User: The target is an amino acid transporter from Chloroflexota, possibly just one domain of it, and the binder is a nanobody.

Target sequence: MTFPYTHWKPLALDEAAQLFRDAPFAWGVAGGYAVEQFLGAPIREHDDIDIVVFREDQRKVQGWLSGWQLFAADPPGTLRPWSSSEWLPFGIHDIWGHRAGADAWELQLMLLEADGDEWFSRRDARVRGLRKELLVRYGDLPCIRIDVQLMYKARGNRPKDQIDFQASLPLLTPEARAWLRQALRYEHPAGHPWLAALK

Starting nanobody: QVQLQESGGGLVQPGGSLRLSCAASGFTSSKLVIYWVRQAPEKGLEWVSTIMPDISLIYYKDSVKGRFTVSRDNAKNTLYLQMNSLKPEDAAQYYCATILYLEGRRQYRGQGTQVTVSS

Structure prediction before any mutation:
Amino acid sequence: MTFPYTHWKPLALDEAAQLFRDAPFAWGVAGGYAVEQFLGAPIREHDDIDIVVFREDQRKVQGWLSGWQLFAADPPGTLRPWSSSEWLPFGIHDIWGHRAGADAWELQLMLLEADGDEWFSRRDARVRGLRKELLVRYGDLPCIRIDVQLMYKARGNRPKDQIDFQASLPLLTPEARAWLRQALRYEHPAGHPWLAALK
Amino acid sequence: QVQLQESGGGLVQPGGSLRLSCAASGFTSSKLVIYWVRQAPEKGLEWVSTIMPDISLIYYKDSVKGRFTVSRDNAKNTLYLQMNSLKPEDAAQYYCATILYLEGRRQYRGQGTQVTVSS
């Protein structure tokens, strides 16, 4: 029995935070909610809830979510069950889940890549940084650092990504602007519309 | 000194119209992101619309597209939310808000204005 890929009843942010509280692995909020936490303001609605975890922790994640049914995006555009005995290799990085008995998708997990003490972008390994600096806390809530989150949104550059970028831009430190500018130059060698605003 | 004040709420029948105002003082509203949110009894805040600075891009929640229109009067430092074809589910306390780019990134929100839709 499968749900339509569009049938979502996502966890609320506070439900997701509660689910991962005390987890014995690094995790953080990503996507639109990470931007909202950075802004401190709800300037648009969100249709899903994205959590990042490191690929190396995937067995711990499976154990923590043992009451959930988890599905890997493999091949791209499809979902297949992810068994607790399976280790997902590089190239498979999107996981959808729902609690047992649920009738809709509730959670998306994204696997982050790391090389020792550094994380790196799966799209271009020259885009990297210290793992300990990747997640920023707003109160008790760990979130992807804003420059990294905007880098992820630049690929799609959807209307909601434009909202997020434009609202965040005046709040970026010079260091975050410089980091994001360089990340976009690596990942978009033909150019990217946001580069002019990041000067 | 930064203040936002909403006005223009009231009682309207389904299918009716209201025009809300958001008067800003202590800052220039055209330089900031301004957004409308609403809250029905015993519900969380719901995003309605956002207007961006300097580009005049305006974004709406899908359920209000085509019925609600945001506009700006820079001379009065005031934004408007024109609400047409109102439905019972639009009844709420409406707030305008901004992100003020000062030390410590702060959100400012007015006290709200009540919209009631009843047959």

What is the site like?

Reply: It combines a target loop, Gly40 to Glu45, with helical residues Gln37 to Leu39, a helical patch around Ile163, Gln166, Ala167 and Leu171, and Tyr138 on a strand. Numbering is sequential along each chain, without an antibody scheme. All structures and binding effects here are computed, and none is tested experimentally.

User: The first trial changes binder Thr50 to Leu in CDR2 and Gln107 to Ser in CDR3. Thr50 hydrogen-bonds to the target's Ile43 backbone, while Gln107 grazes target Gly40, Ala41 and Pro42. Is binding enhanced?

Reply: No, it is predicted to be greatly diminished. No reliable pose emerges. Leucine cannot make threonine's side-chain hydrogen bond, which may matter, but either change could be responsible.

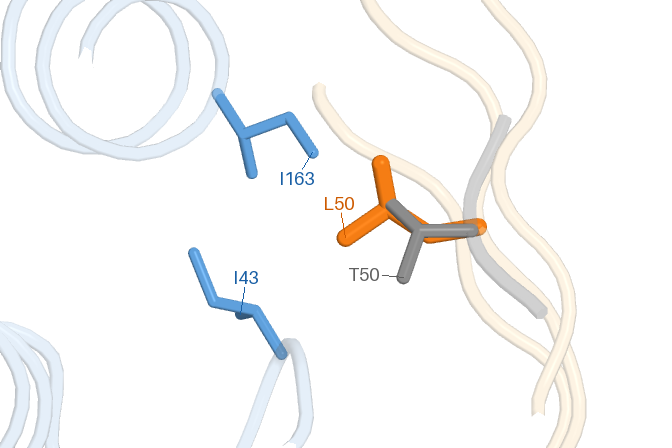
Binder Thr50 to Leu, with the old side chain gray, the new one orange, and target Ile43 and Ile163 blue. The close-ups each come from a single predicted structure, whose polar contacts are dashed; the text goes by what most predictions agree on, which may be fewer bonds.

User: I'm worried that Thr50 to Arg alone, replacing that same partner of the target's Ile43 backbone, might wreck binding. Should I be?

Reply: Yes, binding is predicted to worsen sharply. The nanobody has no dependable placement, probably because arginine is too long for a spot so close to the target's backbone.

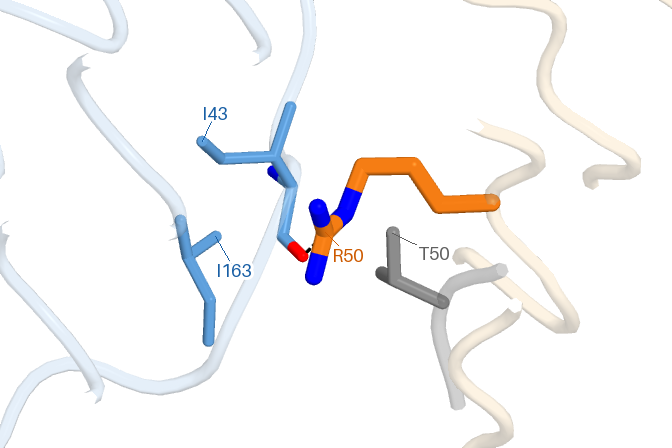
Binder Thr50 to Arg, beside target Ile43 and Ile163.

User: Next come binder Met52 to His in CDR2 and Arg105 to Trp in CDR3. Met52 rests on target Ile163 and Gln166. Arg105 lies against target Phe38 and Leu171 and hydrogen-bonds to the Phe38 backbone. True or false: this variant would outperform its parent, the best design so far.

Reply: False, it is expected to underperform badly. Its pose is uncertain. Losing either methionine's nonpolar packing or arginine's backbone bond could explain that.

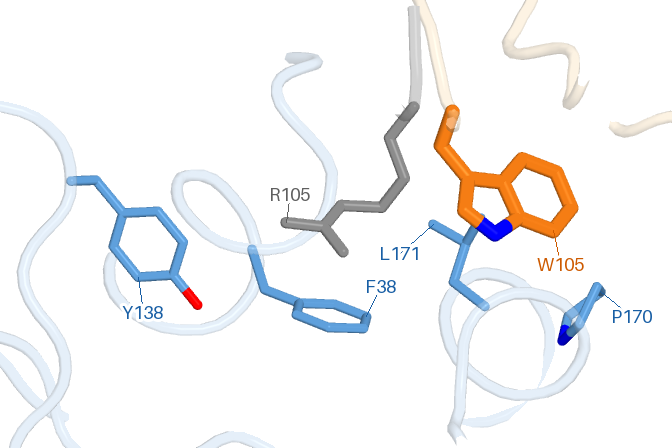
Binder Arg105 to Trp, overlaid on the parent's pose near target Phe38, Tyr138, Pro170 and Leu171.

User: Binder Tyr35 in CDR1 packs against target Ala41, Pro42 and Ile43, and binder Gln107 skims the same loop. Is Tyr35 to Val with Gln107 to Leu bad news for binding?

Reply: Yes, the prediction is bad news. Val35 reaches only target Ile43, and Leu107 meets Ala41. Binder Ile99 also trades target Ala41 for Leu171. Valine may cover the loop too poorly, though its effect is not separated from leucine's.

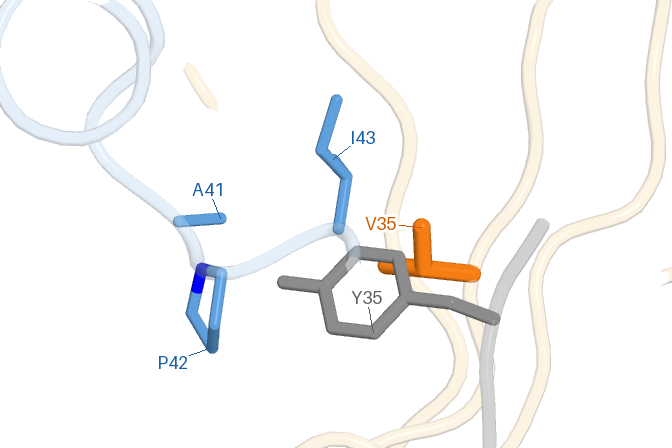
Binder Tyr35 to Val, with target Ala41, Pro42 and Ile43.

User: Take Met52 to Gln alone, where the binder touches target Ile163 and Gln166. Is that an improvement or a regression?

Reply: A large predicted regression, with no trustworthy pose. Glutamine is about as long as methionine but polar, which suggests that this helical patch prefers a nonpolar partner.

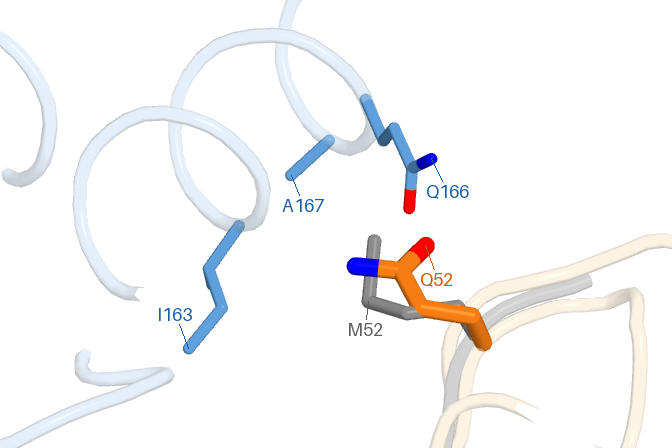
Binder Met52 to Gln, overlaid on the parent's pose near target Ile163, Gln166 and Ala167.

User: Binder Tyr35 to His replaces the ring lying on target Ala41, Pro42 and Ile43. Does it enhance binding?

Reply: Yes, modeled binding is enhanced, and this variant becomes the parent. His35 touches just Ala41, and the pose shifts. Binder Trp47 and Thr50 move their hydrogen bonds from the target's Ile43 backbone to that of Pro42, while Trp47 gains packing with Pro42 and loses it with Glu45. The smaller ring may let the loop settle more comfortably while still supporting Ala41.

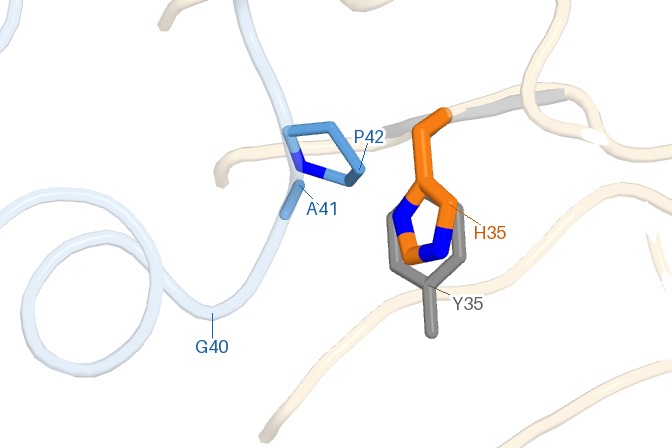
Binder Tyr35 to His, overlaid in the variant's pose near target Gly40, Ala41 and Pro42.

User: Binder Leu57 in CDR2 only brushes target Gln166 and Ala167. Should I worry about Leu57 to Glu?

Reply: Yes, predicted binding is far worse, and no convincing pose remains. A charge may be costly beside this helix, although so light a contact hardly explains the size of the loss.

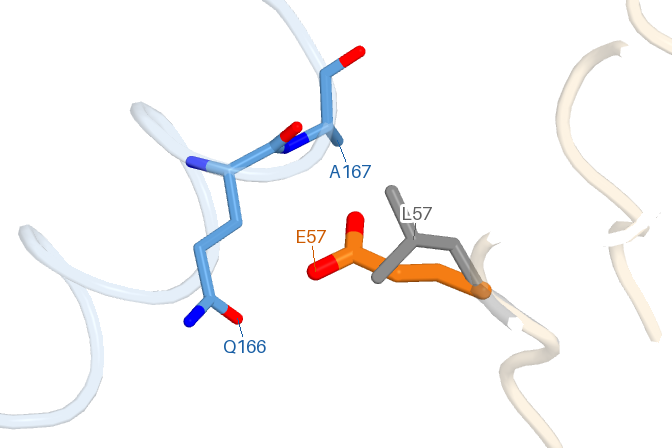
Binder Leu57 to Glu, overlaid on the parent's pose near target Gln166 and Ala167.

User: In this parent's CDR3, Tyr101 packs against target Leu39 and hydrogen-bonds to its backbone. Arg105 bonds to the target's Gln37 backbone and leans on Tyr138. True or false: Tyr101 to Ser with Arg105 to Gly would outperform the parent.

Reply: False, it is predicted to fall far behind. The model cannot place it reliably. Such short residues probably cannot reach the target's backbone, but their separate costs are unknown.

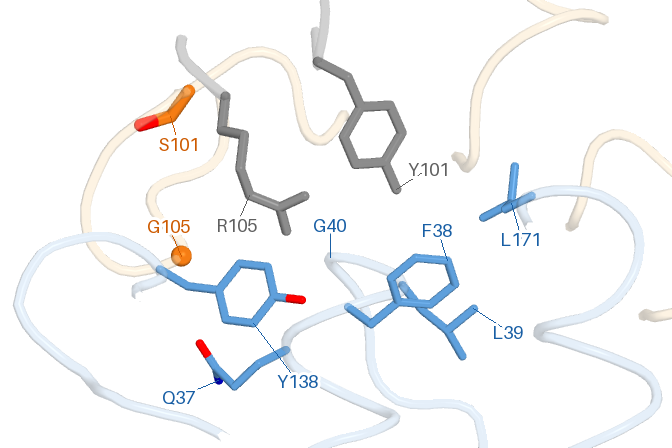
Binder Tyr101 to Ser and Arg105 to Gly, overlaid on the parent's pose near target Gln37, Phe38, Leu39 and Tyr138.

User: Is binder Leu57 to Tyr, at that faint contact with target Gln166 and Ala167, bad news?

Reply: Yes, very bad news in the prediction, which offers no settled pose. Both tyrosine and glutamate fare poorly here, so leucine's moderate size and nonpolar character may matter more than its contacts suggest.

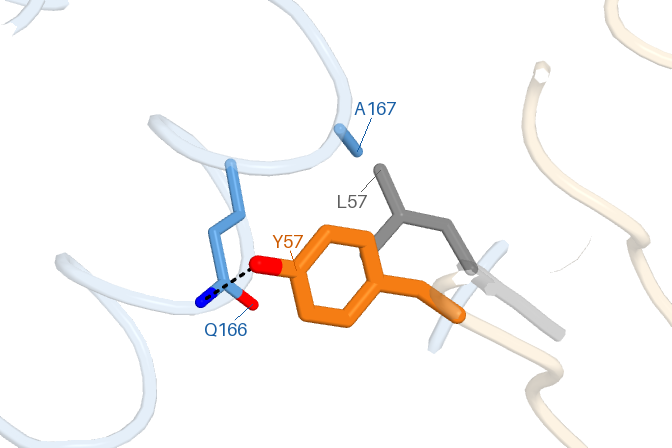
Binder Leu57 to Tyr, beside target Gln166 and Ala167.

User: Binder Ile58 in CDR2 has no persistent contact with the target. Is Ile58 to Ala an improvement or a regression?

Reply: Neither; its computed binding is on par. Alanine also stays clear of the target, which likely explains the tie. The parent keeps Ile58.

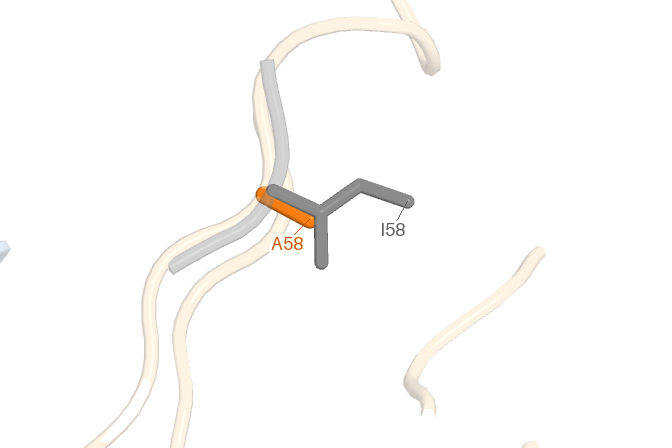
Binder Ile58 to Ala, with no target residue near enough to draw.

User: Binder Thr50 now hydrogen-bonds to the target's Pro42 backbone and touches Ile43. Tyr59, also in CDR2, sits against target Ile43, Ile163 and Ala167. Is binding enhanced by Thr50 to Glu with Tyr59 to Leu?

Reply: No, it is predicted to drop steeply, leaving the pose unresolved. Like leucine and arginine, glutamate may be too large for position 50, though losing the ring at 59 could contribute.

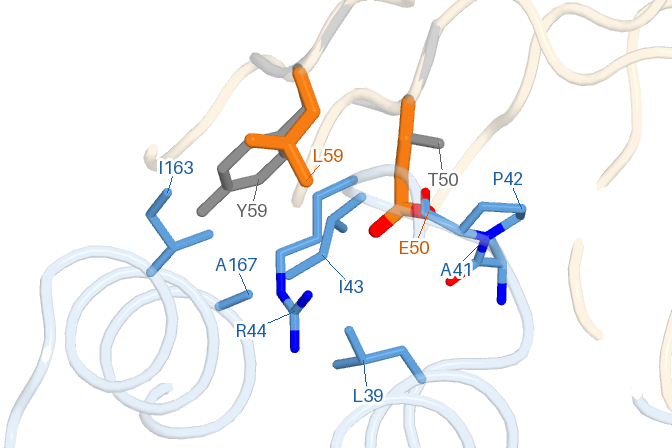
Binder Thr50 to Glu and Tyr59 to Leu, overlaid on the parent's pose near target Pro42, Ile43, Ile163 and Ala167.

User: Consider binder Tyr59 to Phe with Tyr101 to Arg. Tyr59 covers target Ile43, Ile163 and Ala167, and Tyr101 holds target Leu39 through packing and a backbone bond. Should I fear for binding?

Reply: No, binding is expected to improve, and both changes enter the parent. Phe59 keeps the same partners, while Arg101 hydrogen-bonds to the backbones of target Phe38 and Leu39. Phenylalanine plausibly suits the nonpolar patch, and arginine can donate bonds to neighboring carbonyls, but neither can be credited alone.

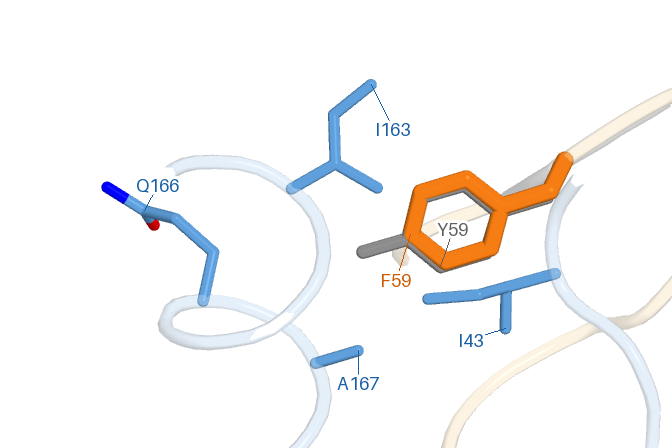
Binder Tyr59 to Phe, with target Ile43, Ile163, Gln166 and Ala167.

User: Binder Ile55 in CDR2 makes no lasting target contact, and Ile99 in CDR3 rests on target Gly40. True or false: Ile55 to Leu with Ile99 to Leu would outperform the parent.

Reply: True, it is predicted to outperform it, so both are carried forward. Leu55 still lacks a regular partner, and Leu99 still meets Gly40. Different branching might ease the fit, but the contacts do not explain the gain.

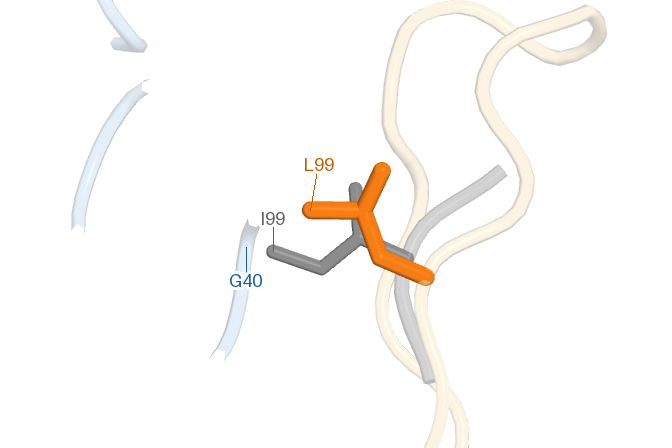
Binder Ile99 to Leu, beside target Gly40.

User: Binder Val33 in CDR1 lightly touches target Leu39, Ala41 and Leu171. Binder Arg105 bonds to the target's Gln37 and Phe38 backbones and lies on Tyr138. Is Val33 to Phe with Arg105 to Gly bad news?

Reply: Yes, modeled binding is much worse. Phe33 packs against the residues valine only grazes, and binder Met52 picks up target Pro170. However, Gly105 loses hold of the target, and binder Arg101 loses its bond to Leu39. The added packing may fail to repay those losses, or the larger ring may itself interfere.

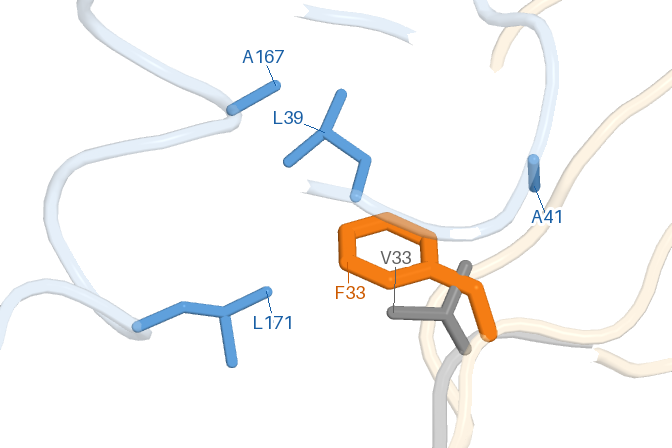
Binder Val33 to Phe, with target Leu39, Ala41, Ala167 and Leu171.

User: In the parent, Met52 rests on target Ala167, and Gln107 just reaches target Gly40. Is Met52 to Asp with Gln107 to Tyr an improvement or a regression?

Reply: A severe regression in predicted binding, without a credible pose. Aspartate fits the pattern of polar residues faring badly at 52, although tyrosine's bulk could also hurt.

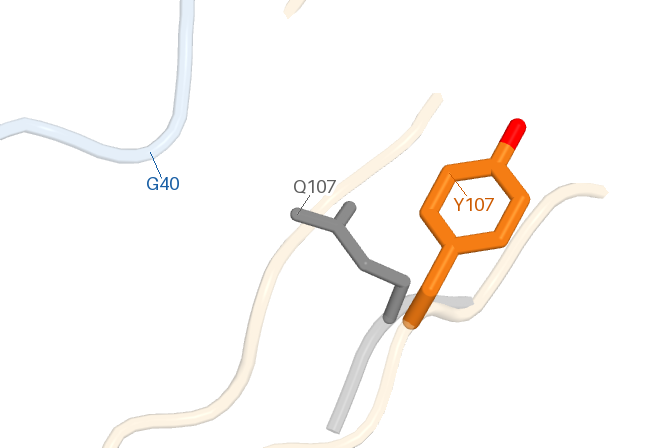
Binder Gln107 to Tyr, overlaid on the parent's pose near target Gly40.

User: Which design ranks highest overall?

Reply: The one combining Tyr35 to His, Ile55 to Leu, Tyr59 to Phe, Ile99 to Leu and Tyr101 to Arg. It is predicted to bind far better than the start, and its interface is modeled with confidence.

Final sequence: QVQLQESGGGLVQPGGSLRLSCAASGFTSSKLVIHWVRQAPEKGLEWVSTIMPDLSLIFYKDSVKGRFTVSRDNAKNTLYLQMNSLKPEDAAQYYCATLLRLEGRRQYRGQGTQVTVSS

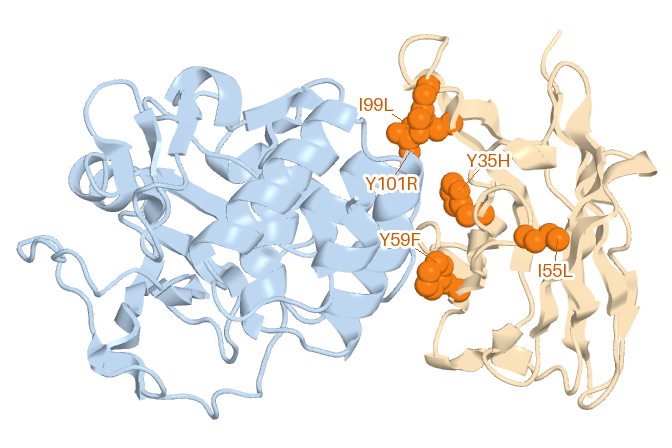
The whole final complex, with the target pale blue, the binder pale orange, and side chains that differ from the start as orange spheres.

User: What does this target want from a binder?

Reply: Along the target loop, the predictions favor a compact ring, binder His35, against Ala41, and a small hydrogen-bonding residue, binder Thr50, at the Pro42 backbone. From the nanobody framework, Trp47 covers target Pro42 to Arg44, and Lys61 forms a salt bridge with target Glu45, though neither is varied here.

At the helical patch they favor nonpolar side chains: binder Met52 on target Ala167, Leu57 on target Gln166, and Phe59 spanning target Ile43, Ile163 and Ala167. In CDR3, they favor Leu99 over target Gly40 and long hydrogen-bond donors, Arg101 and Arg105, for the target backbone from Gln37 to Leu39. The evidence for position 59 and CDR3 comes only from paired changes.

The predictions argue against larger residues at binder position 50, polar ones at 52, and glutamate or tyrosine at 57. Replacing Arg105 also looks risky, since every variant lacking it ranks far below its parent.